User: The target is an ArsR family transcriptional regulator from Verrucomicrobiota.

Target sequence: MRRAESSENLTEQDLVHVYECFCDLSRLRILNLLMASPLCVCHLEQIIGPPQAKISRHLAYLKSHRMVTTQRYQNWSIYRIEARHSDLMQMQLKCLQDCTNELKVFKSDLALLKGMKADVGWIAKFVDGKPFKVPAKGGCS

Starting nanobody, numbered sequentially along the chain: QVQLVESGGGLVQPGRSLRLSCAASGYIISLFAMAWYRQAPGKQRELVASIDSADITNYADSVKGRFTISRDNGKNTVYLQMNSLKPEDTAVYYCNVNLSDYWGQGTQVTVSS

Predicted structure:
């Protein structure tokens, strides 16, 4: 189990990369949903819409900028907001969250996520990285 | 340094109430799904309640109507109000951030006459 160091040495370029992550509506919708819950690509596609290749490209971009992390289990890739961000990084995400709480598309995204509890509820049962009984075959990556 | 510290457990009689607290340092809890899990001896850890960043809650069937998860973002603290406690609620209760594999030491709740 890896633990984050408390203060990290941020550069000016790291801050630029954060704002680059924010400069796309699809990425803002992905980040907003992942702040609510860890999710797989297929869940994001169901809420945001096709094409899935575009969702996967945005997730790869966010991962390369360390905004999200992934954990593989069988055919499932579970994405999460990177939790080990510095205080400064968490402040940027908090600012984003406050803005999105009031805007229609982000509210609609969260409402759709709420309706998917049966499809995503097993992720909350994923204890200590050990497998739990997951839904029927058909992973997503 | 990131830490989750659970408190508020104890020994209580059936029908009584307890309020658990989870203090989170190094996280802004409003950014993450937060949850309470519990583990009784010899059993797997199970989800008790979760609350997402939009304050949408989910509860295990065995605790619906009796337990309430909440949070105070200003104090960076998550709560579990446990009413009408039963002997079956006896367990170590754990706070969890981001539905991840990171756990604290937990707080013991024992419901016994």
């Amino acid at each position: 189990m890896r633990r984050a160091e408390s203060s990290e040495n941020l550069t000016e370029q790291d801050l630029v990369h954060v704002y680059e992550c924010f400069c796309d509506l699809s990425r803002l919708r992905i980040l907003n949903l992942l702040m609510a819950s860890p999710l797989c690509v297929c869940h994001l596609e169901q809420i945001i819409g096709p094409p899935q290749a575009k969702i996967s490209r945005h997730l790869a971009y966010l991962k390369s900028h360390r905004m999200v992390t992934t954990q593989r289990y069988q055919n499932w890739s579970i994405y999460r907001i990177e939790a080990r961000h510095s205080d400064l990084m968490q402040m940027q995400l908090k600012c984003l969250q406050d803005c999105t709480n009031e805007l229609k598309v982000f509210k609609s995204d969260l409402a759709l996520l709420k309706g998917m509890k049966a499809d995503v509820g097993w992720i909350a049962k994923f204890v200590d990285g050990k497998p739990f009984k997951v839904p029927a075959k058909g992973g997503c990556s | 340094q990131v830490q989750l510290v659970e408190s508020g457990g104890g020994l209580v009689q059936p029908g009584r109430s307890l309020r658990l607290s989870c203090a989170a340092s190094g996280y802004i809890i409003s950014l993450f799904a937060m949850a309470w899990y519990r583990q009784a001896p010899g059993k797997q850890r199970e989800l008790v309640a979760s609350i997402d960043s939009a304050d949408i809650t989910n509860y295990a069937d065995s605790v619906k109507g009796r337990f309430t998860i909440s949070r105070d973002n200003g104090k960076n603290t998550v709560y579990l109000q446990m009413n009408s406690l039963k002997p079956e609620d006896t367990a170590v209760y754990y706070c969890n951030v981001n539905l991840s594999d990171y756990w604290g030491q937990g707080t013991q709740v024992t419901v016994s006459s």

All structures and binding effects discussed here are inferred by computation, not measured.

What does G26Y/L31D do to the nanobody?

Advisor: It is strongly disfavored by the calculation. In the starting CDR1, the Gly26 backbone hydrogen-bonds to target Gln90, while Leu31 rests against target Gln90, Leu93, Lys94 and Gln97. The variant has no reliable placement. Burying a charge where leucine sat is a plausible cost, but the two changes cannot be separated.

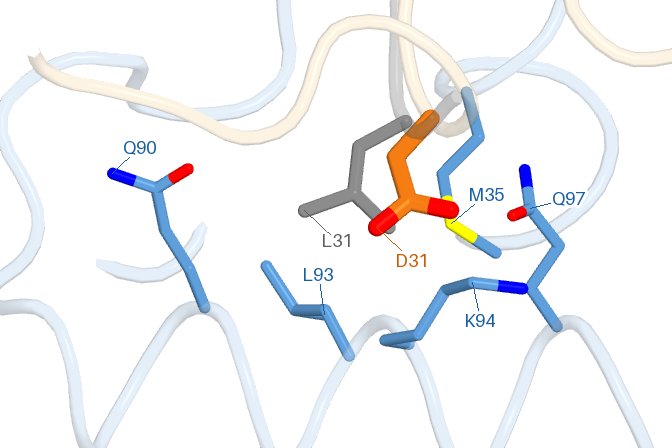
L31D is overlaid on the earlier pose near target Gln90, Leu93 and Lys94, with the old side chain gray, the new one orange and target residues blue. Dashes in these pictures mark polar contacts in a single prediction; the discussion ignores those that don't recur across predictions.

User: What about F32R/D101S?

Advisor: This variant is also heavily disfavored. Phe32 in CDR1 originally lies against target Ile81 and Ala83, and Asp101 in CDR3 only grazes target Asp128 and Gly129. No dependable complex emerges, possibly because charged arginine suits that nonpolar patch poorly.

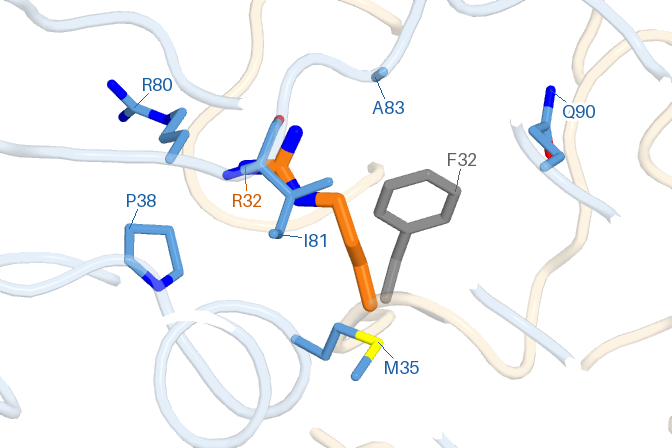
F32R is superimposed on the earlier pose beside target Ile81 and Ala83.

User: How does G26Y/S30N fare?

Advisor: The calculation disfavors it by a wide margin. These CDR1 positions start with hydrogen bonds, Gly26 to target Gln90 and Ser30 to target Gln97, and their new contacts are uncertain. Glycine permits backbone shapes that tyrosine adopts with difficulty, which may matter here.

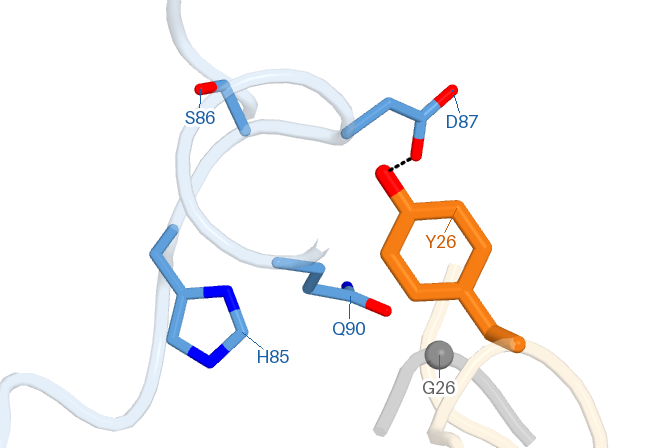
G26Y is shown with target His85, Ser86, Asp87 and Gln90.

User: And S30P/A33F/D101Q?

Advisor: It is sharply disfavored, with no trustworthy binding geometry. Proline could disturb the CDR1 backbone where Ser30 bonds to target Gln97. Phenylalanine could also crowd target Met35 and Ala36, which the binder's small Ala33 just reaches. Neither idea can be disentangled from D101Q.

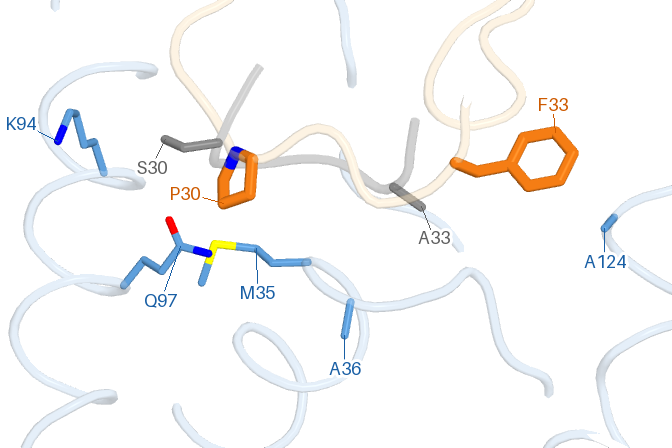
S30P/A33F appears with target Met35, Ala36 and Gln97.

User: What happens with G26Y/S53L?

Advisor: The starting design is greatly favored over it. Ser53 in CDR2 initially skims target Met35, Ala36 and Gln97, but where leucine would sit is unresolved. Three poorly rated variants now share G26Y, casting suspicion on it, though each carries another change.

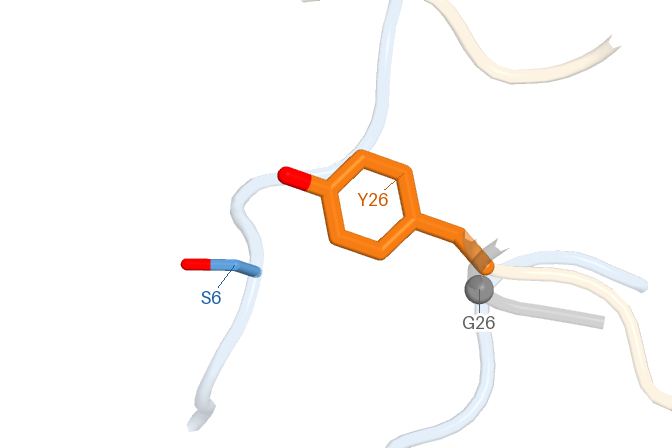
G26Y is laid over the earlier pose, with target Ser6 drawn.

User: What is the result for L31Y/S53H/I56F?

Advisor: This combination is strongly disfavored. It puts rings at Leu31, beside the target helix carrying Leu93, at Ser53, near target Ala36, and at CDR2's Ile56, against target Lys114 and Lys117. The added bulk may not fit, although there is no reliable structure to confirm a clash.

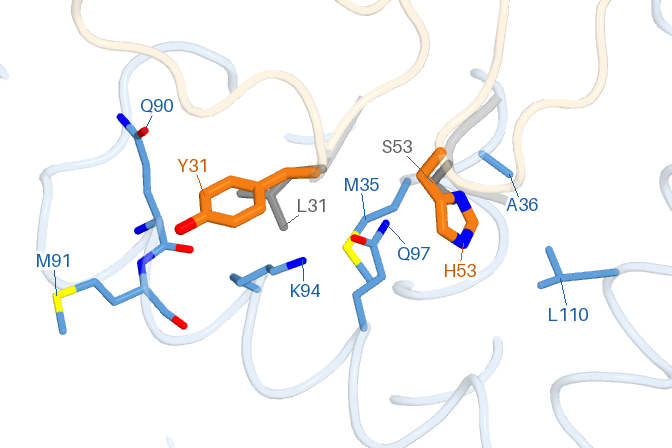
L31Y/S53H is shown among target Met35, Ala36, Gln90, Lys94 and Gln97.

User: How about I28D/S53D/Y102F?

Advisor: The calculation weighs heavily against it and cannot settle its placement. Ile28 in CDR1 originally leans on target Gln90 and Lys94, whereas Ser53 and CDR3's Tyr102 make only marginal contact, the latter with target Arg3. Aspartate might seem a natural partner for lysine, but lysine also has a long hydrocarbon stem, which isoleucine may suit better.

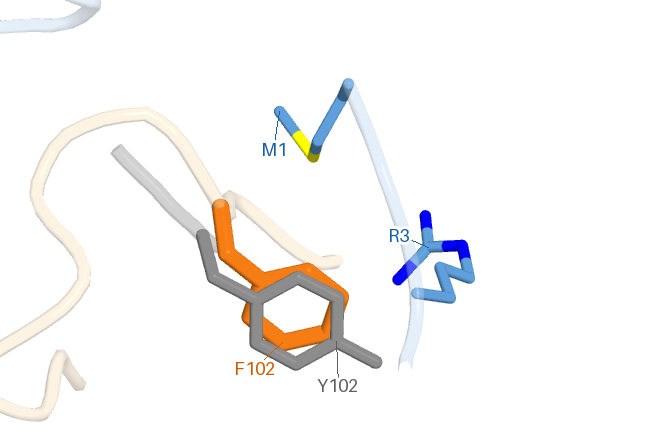
Y102F is overlaid on the earlier pose near target Met1 and Arg3.

User: What does G26N/S30R give?

Advisor: A variant disfavored by a large margin, so the start remains the best design so far. The changes again affect the CDR1 residues that hydrogen-bond to target Gln90 and Gln97. Losing glycine's flexibility or adding a positive charge near target Lys94 could hurt, but the modelled complex is too uncertain to tell.

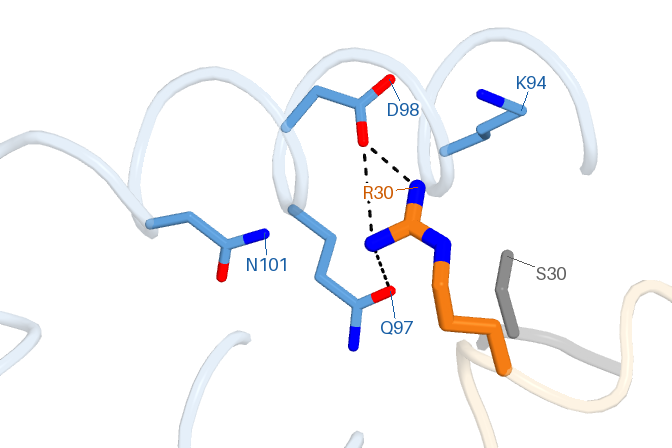
S30R is drawn with target Lys94, Gln97, Asp98 and Asn101.

User: And L31I/I56T?

Advisor: This variant is favored by the calculation and becomes the best design so far. Ile31 keeps leucine's contacts with target Gln90, Leu93 and Lys94 and trades Gln97 for Met35. In CDR2, the smaller Thr56 only brushes target Lys114, where isoleucine lay against both Lys114 and Lys117.

Elsewhere, binder Ile28 gains target Met91 and framework Trp103 gains target Val127, while Ser30 loses its side-chain hydrogen bond to target Gln97. A better nonpolar fit around CDR1 may outweigh the losses, though neither change is tested alone.

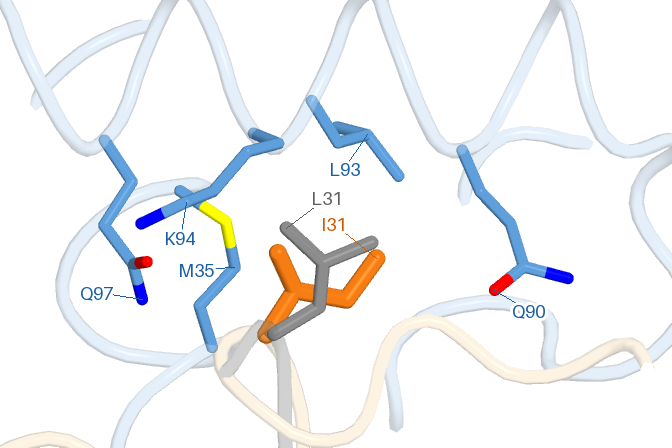
L31I is shown with target Met35, Gln90, Leu93, Lys94 and Gln97.

User: With those carried forward, what does D52S/S100F/D101T do?

Advisor: It is heavily disfavored. Beforehand, Asp52 in CDR2 contacts target Ala36, Ser100 in CDR3 meets target Arg80, and Asp101 lightly touches target Arg2 and Asp128. Afterward, no credible arrangement is found. Phenylalanine may be too large beside Arg80, but the contacts do not identify a cause.

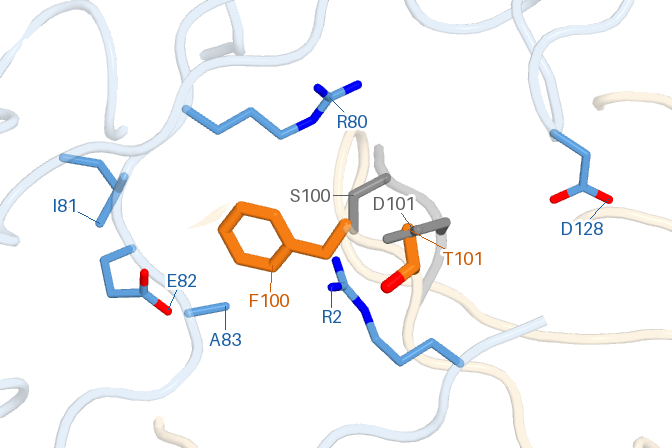
S100F/D101T is superimposed on the earlier pose near target Arg2, Arg80 and Asp128.

User: How does F32Y/A54I/N58D compare?

Advisor: The calculation favors it, and all three changes are kept. Tyr32 retains the ring contact with target Ala83, gives up Ile81 and gains a hydrogen bond to Gln90, something phenylalanine's side chain cannot supply. In CDR2, Ile54 reaches target Leu110, where alanine had no consistent partner. Asp58 stays against target Lys117 and adds a salt bridge. Each change offers a plausible benefit, so none gets sole credit.

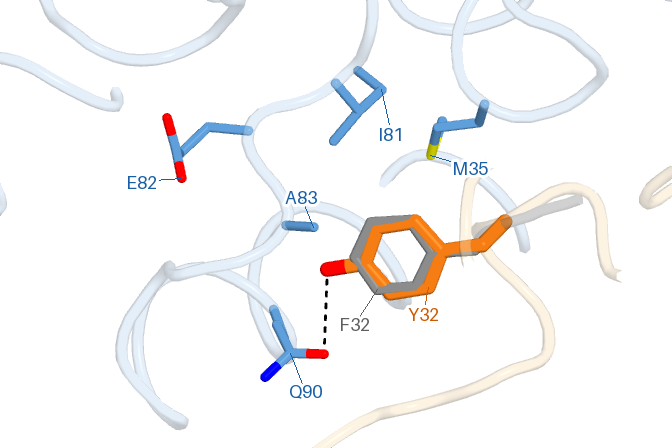
F32Y appears beside target Ile81, Ala83 and Gln90.

User: From there, what about I31T/D101T?

Advisor: It is strongly disfavored, and its contacts cannot be assigned reliably. Threonine branches like isoleucine but is smaller and more polar, so at position 31 it may fill the space by target Met35 and Leu93 poorly. Binder Asp101 now sits near the similarly charged target Asp128, yet any relief from removing that repulsion fails to rescue the pair.

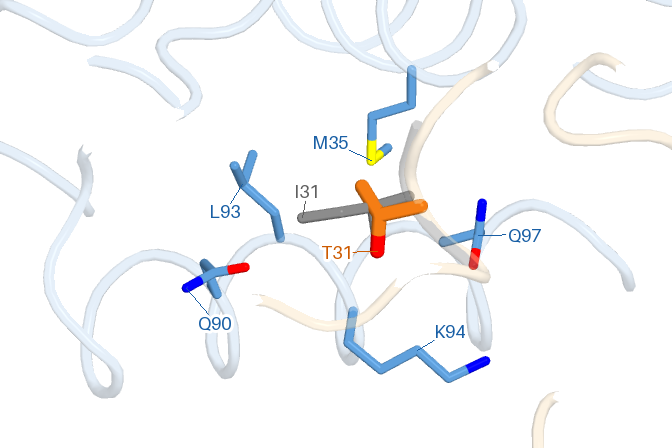
I31T is laid over the earlier pose beside target Met35, Leu93 and Lys94.

User: What happens with L99F/D101Y?

Advisor: This CDR3 pair is disfavored, though less severely. Leu99 sits against target Pro38 and Ala124, with a backbone hydrogen bond to Arg80. Phe99 keeps Ala124 and adds Lys125 but loses the other two, and Tyr101 leaves target Asp128 without finding a steady partner.

The nanobody also shifts. Framework Tyr37 moves its hydrogen bond from the target backbone at Ala124 to Phe126, Leu47 loses target Ala124, and Thr56 gains target Lys117. The ring may fit leucine's site poorly.

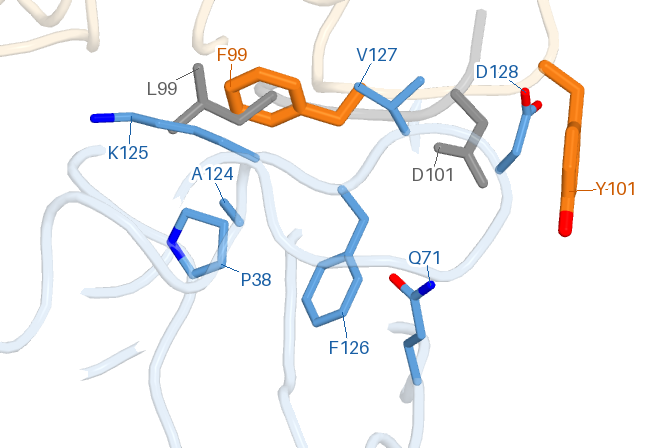
L99F/D101Y is shown with target Pro38, Ala124, Lys125 and Asp128.

User: And Y32F/S53Y/D101E?

Advisor: The calculation disfavors it sharply. Phe32 returns to target Ile81, losing Ala83 and the hydrogen bond to Gln90. Tyr53 lies against target Ala36 and Leu113, replacing the hydrogen bonds Ser53 now makes to the backbone of Met35 and Ala36. Glu101 has no lasting contact.

As the binder moves, Ser30 loses its backbone bond to target Gln97 and Ile54 leaves target Leu110. New contacts from Ile31, Thr56 and Leu99 to target Gln97, Lys117 and Arg80, respectively, apparently do not compensate.

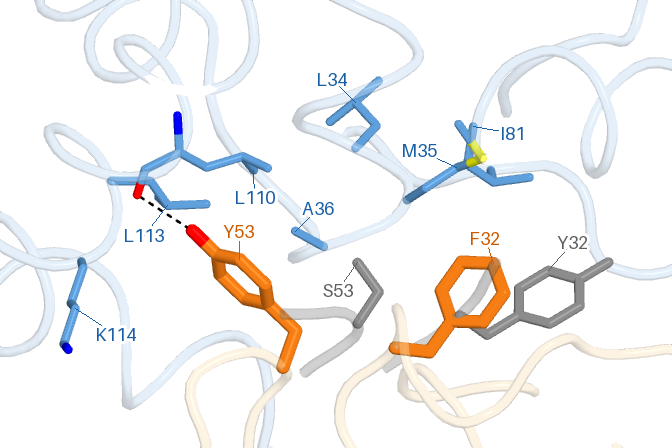
Y32F/S53Y is drawn with target Met35, Ala36, Ile81 and Leu113.

User: How does Y27F/I28L fare?

Advisor: It is greatly disfavored, despite the conservative chemistry. Position 27 in CDR1 only grazes target Gln90 with either ring. Leu28 keeps the backbone bond to target Gln90 and the contact with Lys94, but no longer nestles against Gln90 and Met91. Binder Tyr32 also switches its hydrogen bond from target Gln90 to the Glu82 backbone. Isoleucine's branching may help seat the loop, though Y27F could contribute too.

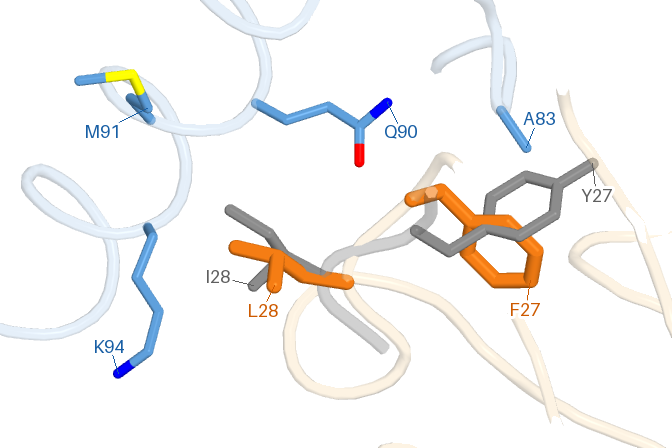
Y27F/I28L appears with target Ala83, Gln90, Met91 and Lys94.

User: What about D52M/S53T?

Advisor: This CDR2 pair is favored by the calculation and is carried forward. Asp52 by now hardly reaches target Ala36, whereas Met52 lies along Ala36, Ser37 and Leu113. Thr53 rests on target Ala36, without serine's hydrogen bonds to the target backbone, and Thr56 gains target Lys117. Broader nonpolar contact plausibly repays the lost bonds, although the two changes are not separated.

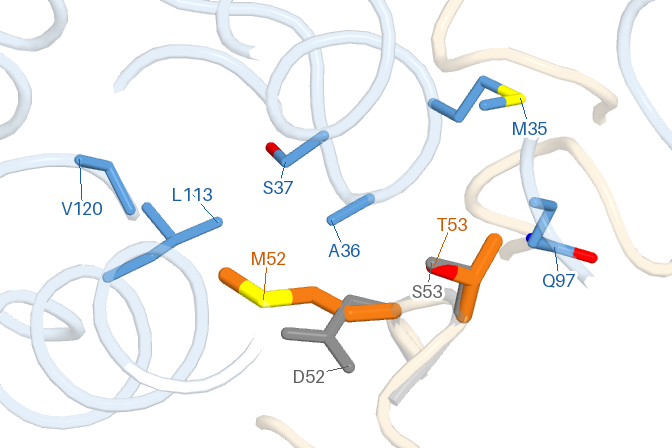
D52M/S53T is shown with target Met35, Ala36, Ser37 and Leu113.

User: Which design comes out best overall?

Advisor: The one combining L31I/I56T, F32Y/A54I/N58D and D52M/S53T. It is strongly favored over the start, and its interface is predicted with confidence.

Its sequence is: QVQLVESGGGLVQPGRSLRLSCAASGYIISIYAMAWYRQAPGKQRELVASIMTIDTTDYADSVKGRFTISRDNGKNTVYLQMNSLKPEDTAVYYCNVNLSDYWGQGTQVTVSS

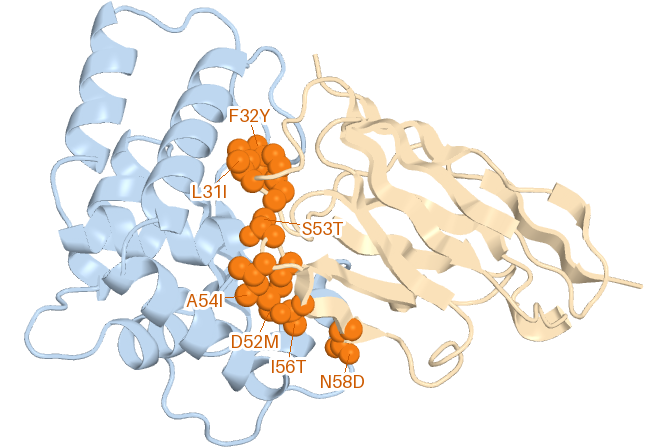
The whole final complex shows the target in pale blue and the binder in pale orange, with side chains that differ from the start as orange spheres.

User: What does this target want from a binder?

Advisor: The predictions favor a CDR1 closely fitted to the target helix around Gln90 to Gln97. Ile28 and Ile31 supply branched nonpolar side chains for target Met91, Met35 and Leu93, and Tyr32 offers a ring for target Ala83 and a hydrogen bond to Gln90. The backbones of Gly26, Ile28 and Ser30 add further hydrogen bonds.

In CDR2, they favor nonpolar reach from Met52 and Ile54 toward target Leu113 and Leu110, small threonines at 53 and 56, and Asp58 beside target Lys117, although that salt bridge is not evident in the final model. In CDR3, Asn98 bonds to the target backbone at Ile81, and Leu99 fits against target Pro38 and Ala124. Framework Tyr37, Leu47 and Trp103 cover target Ala124, Lys125 and Val127.

The predictions disfavor variants that replace binder Gly26 or Ser30, put charges at 28, 31 or 32, or add rings at 31, 33, 53, 56, 99 or 100. Even Leu28 and Thr31 deserve caution, and no variant replacing Asp101 is favored. Because the changes always come in groups, these preferences are inferences, but they point toward preserving the CDR1 backbone and matching nonpolar side chains to each site by shape.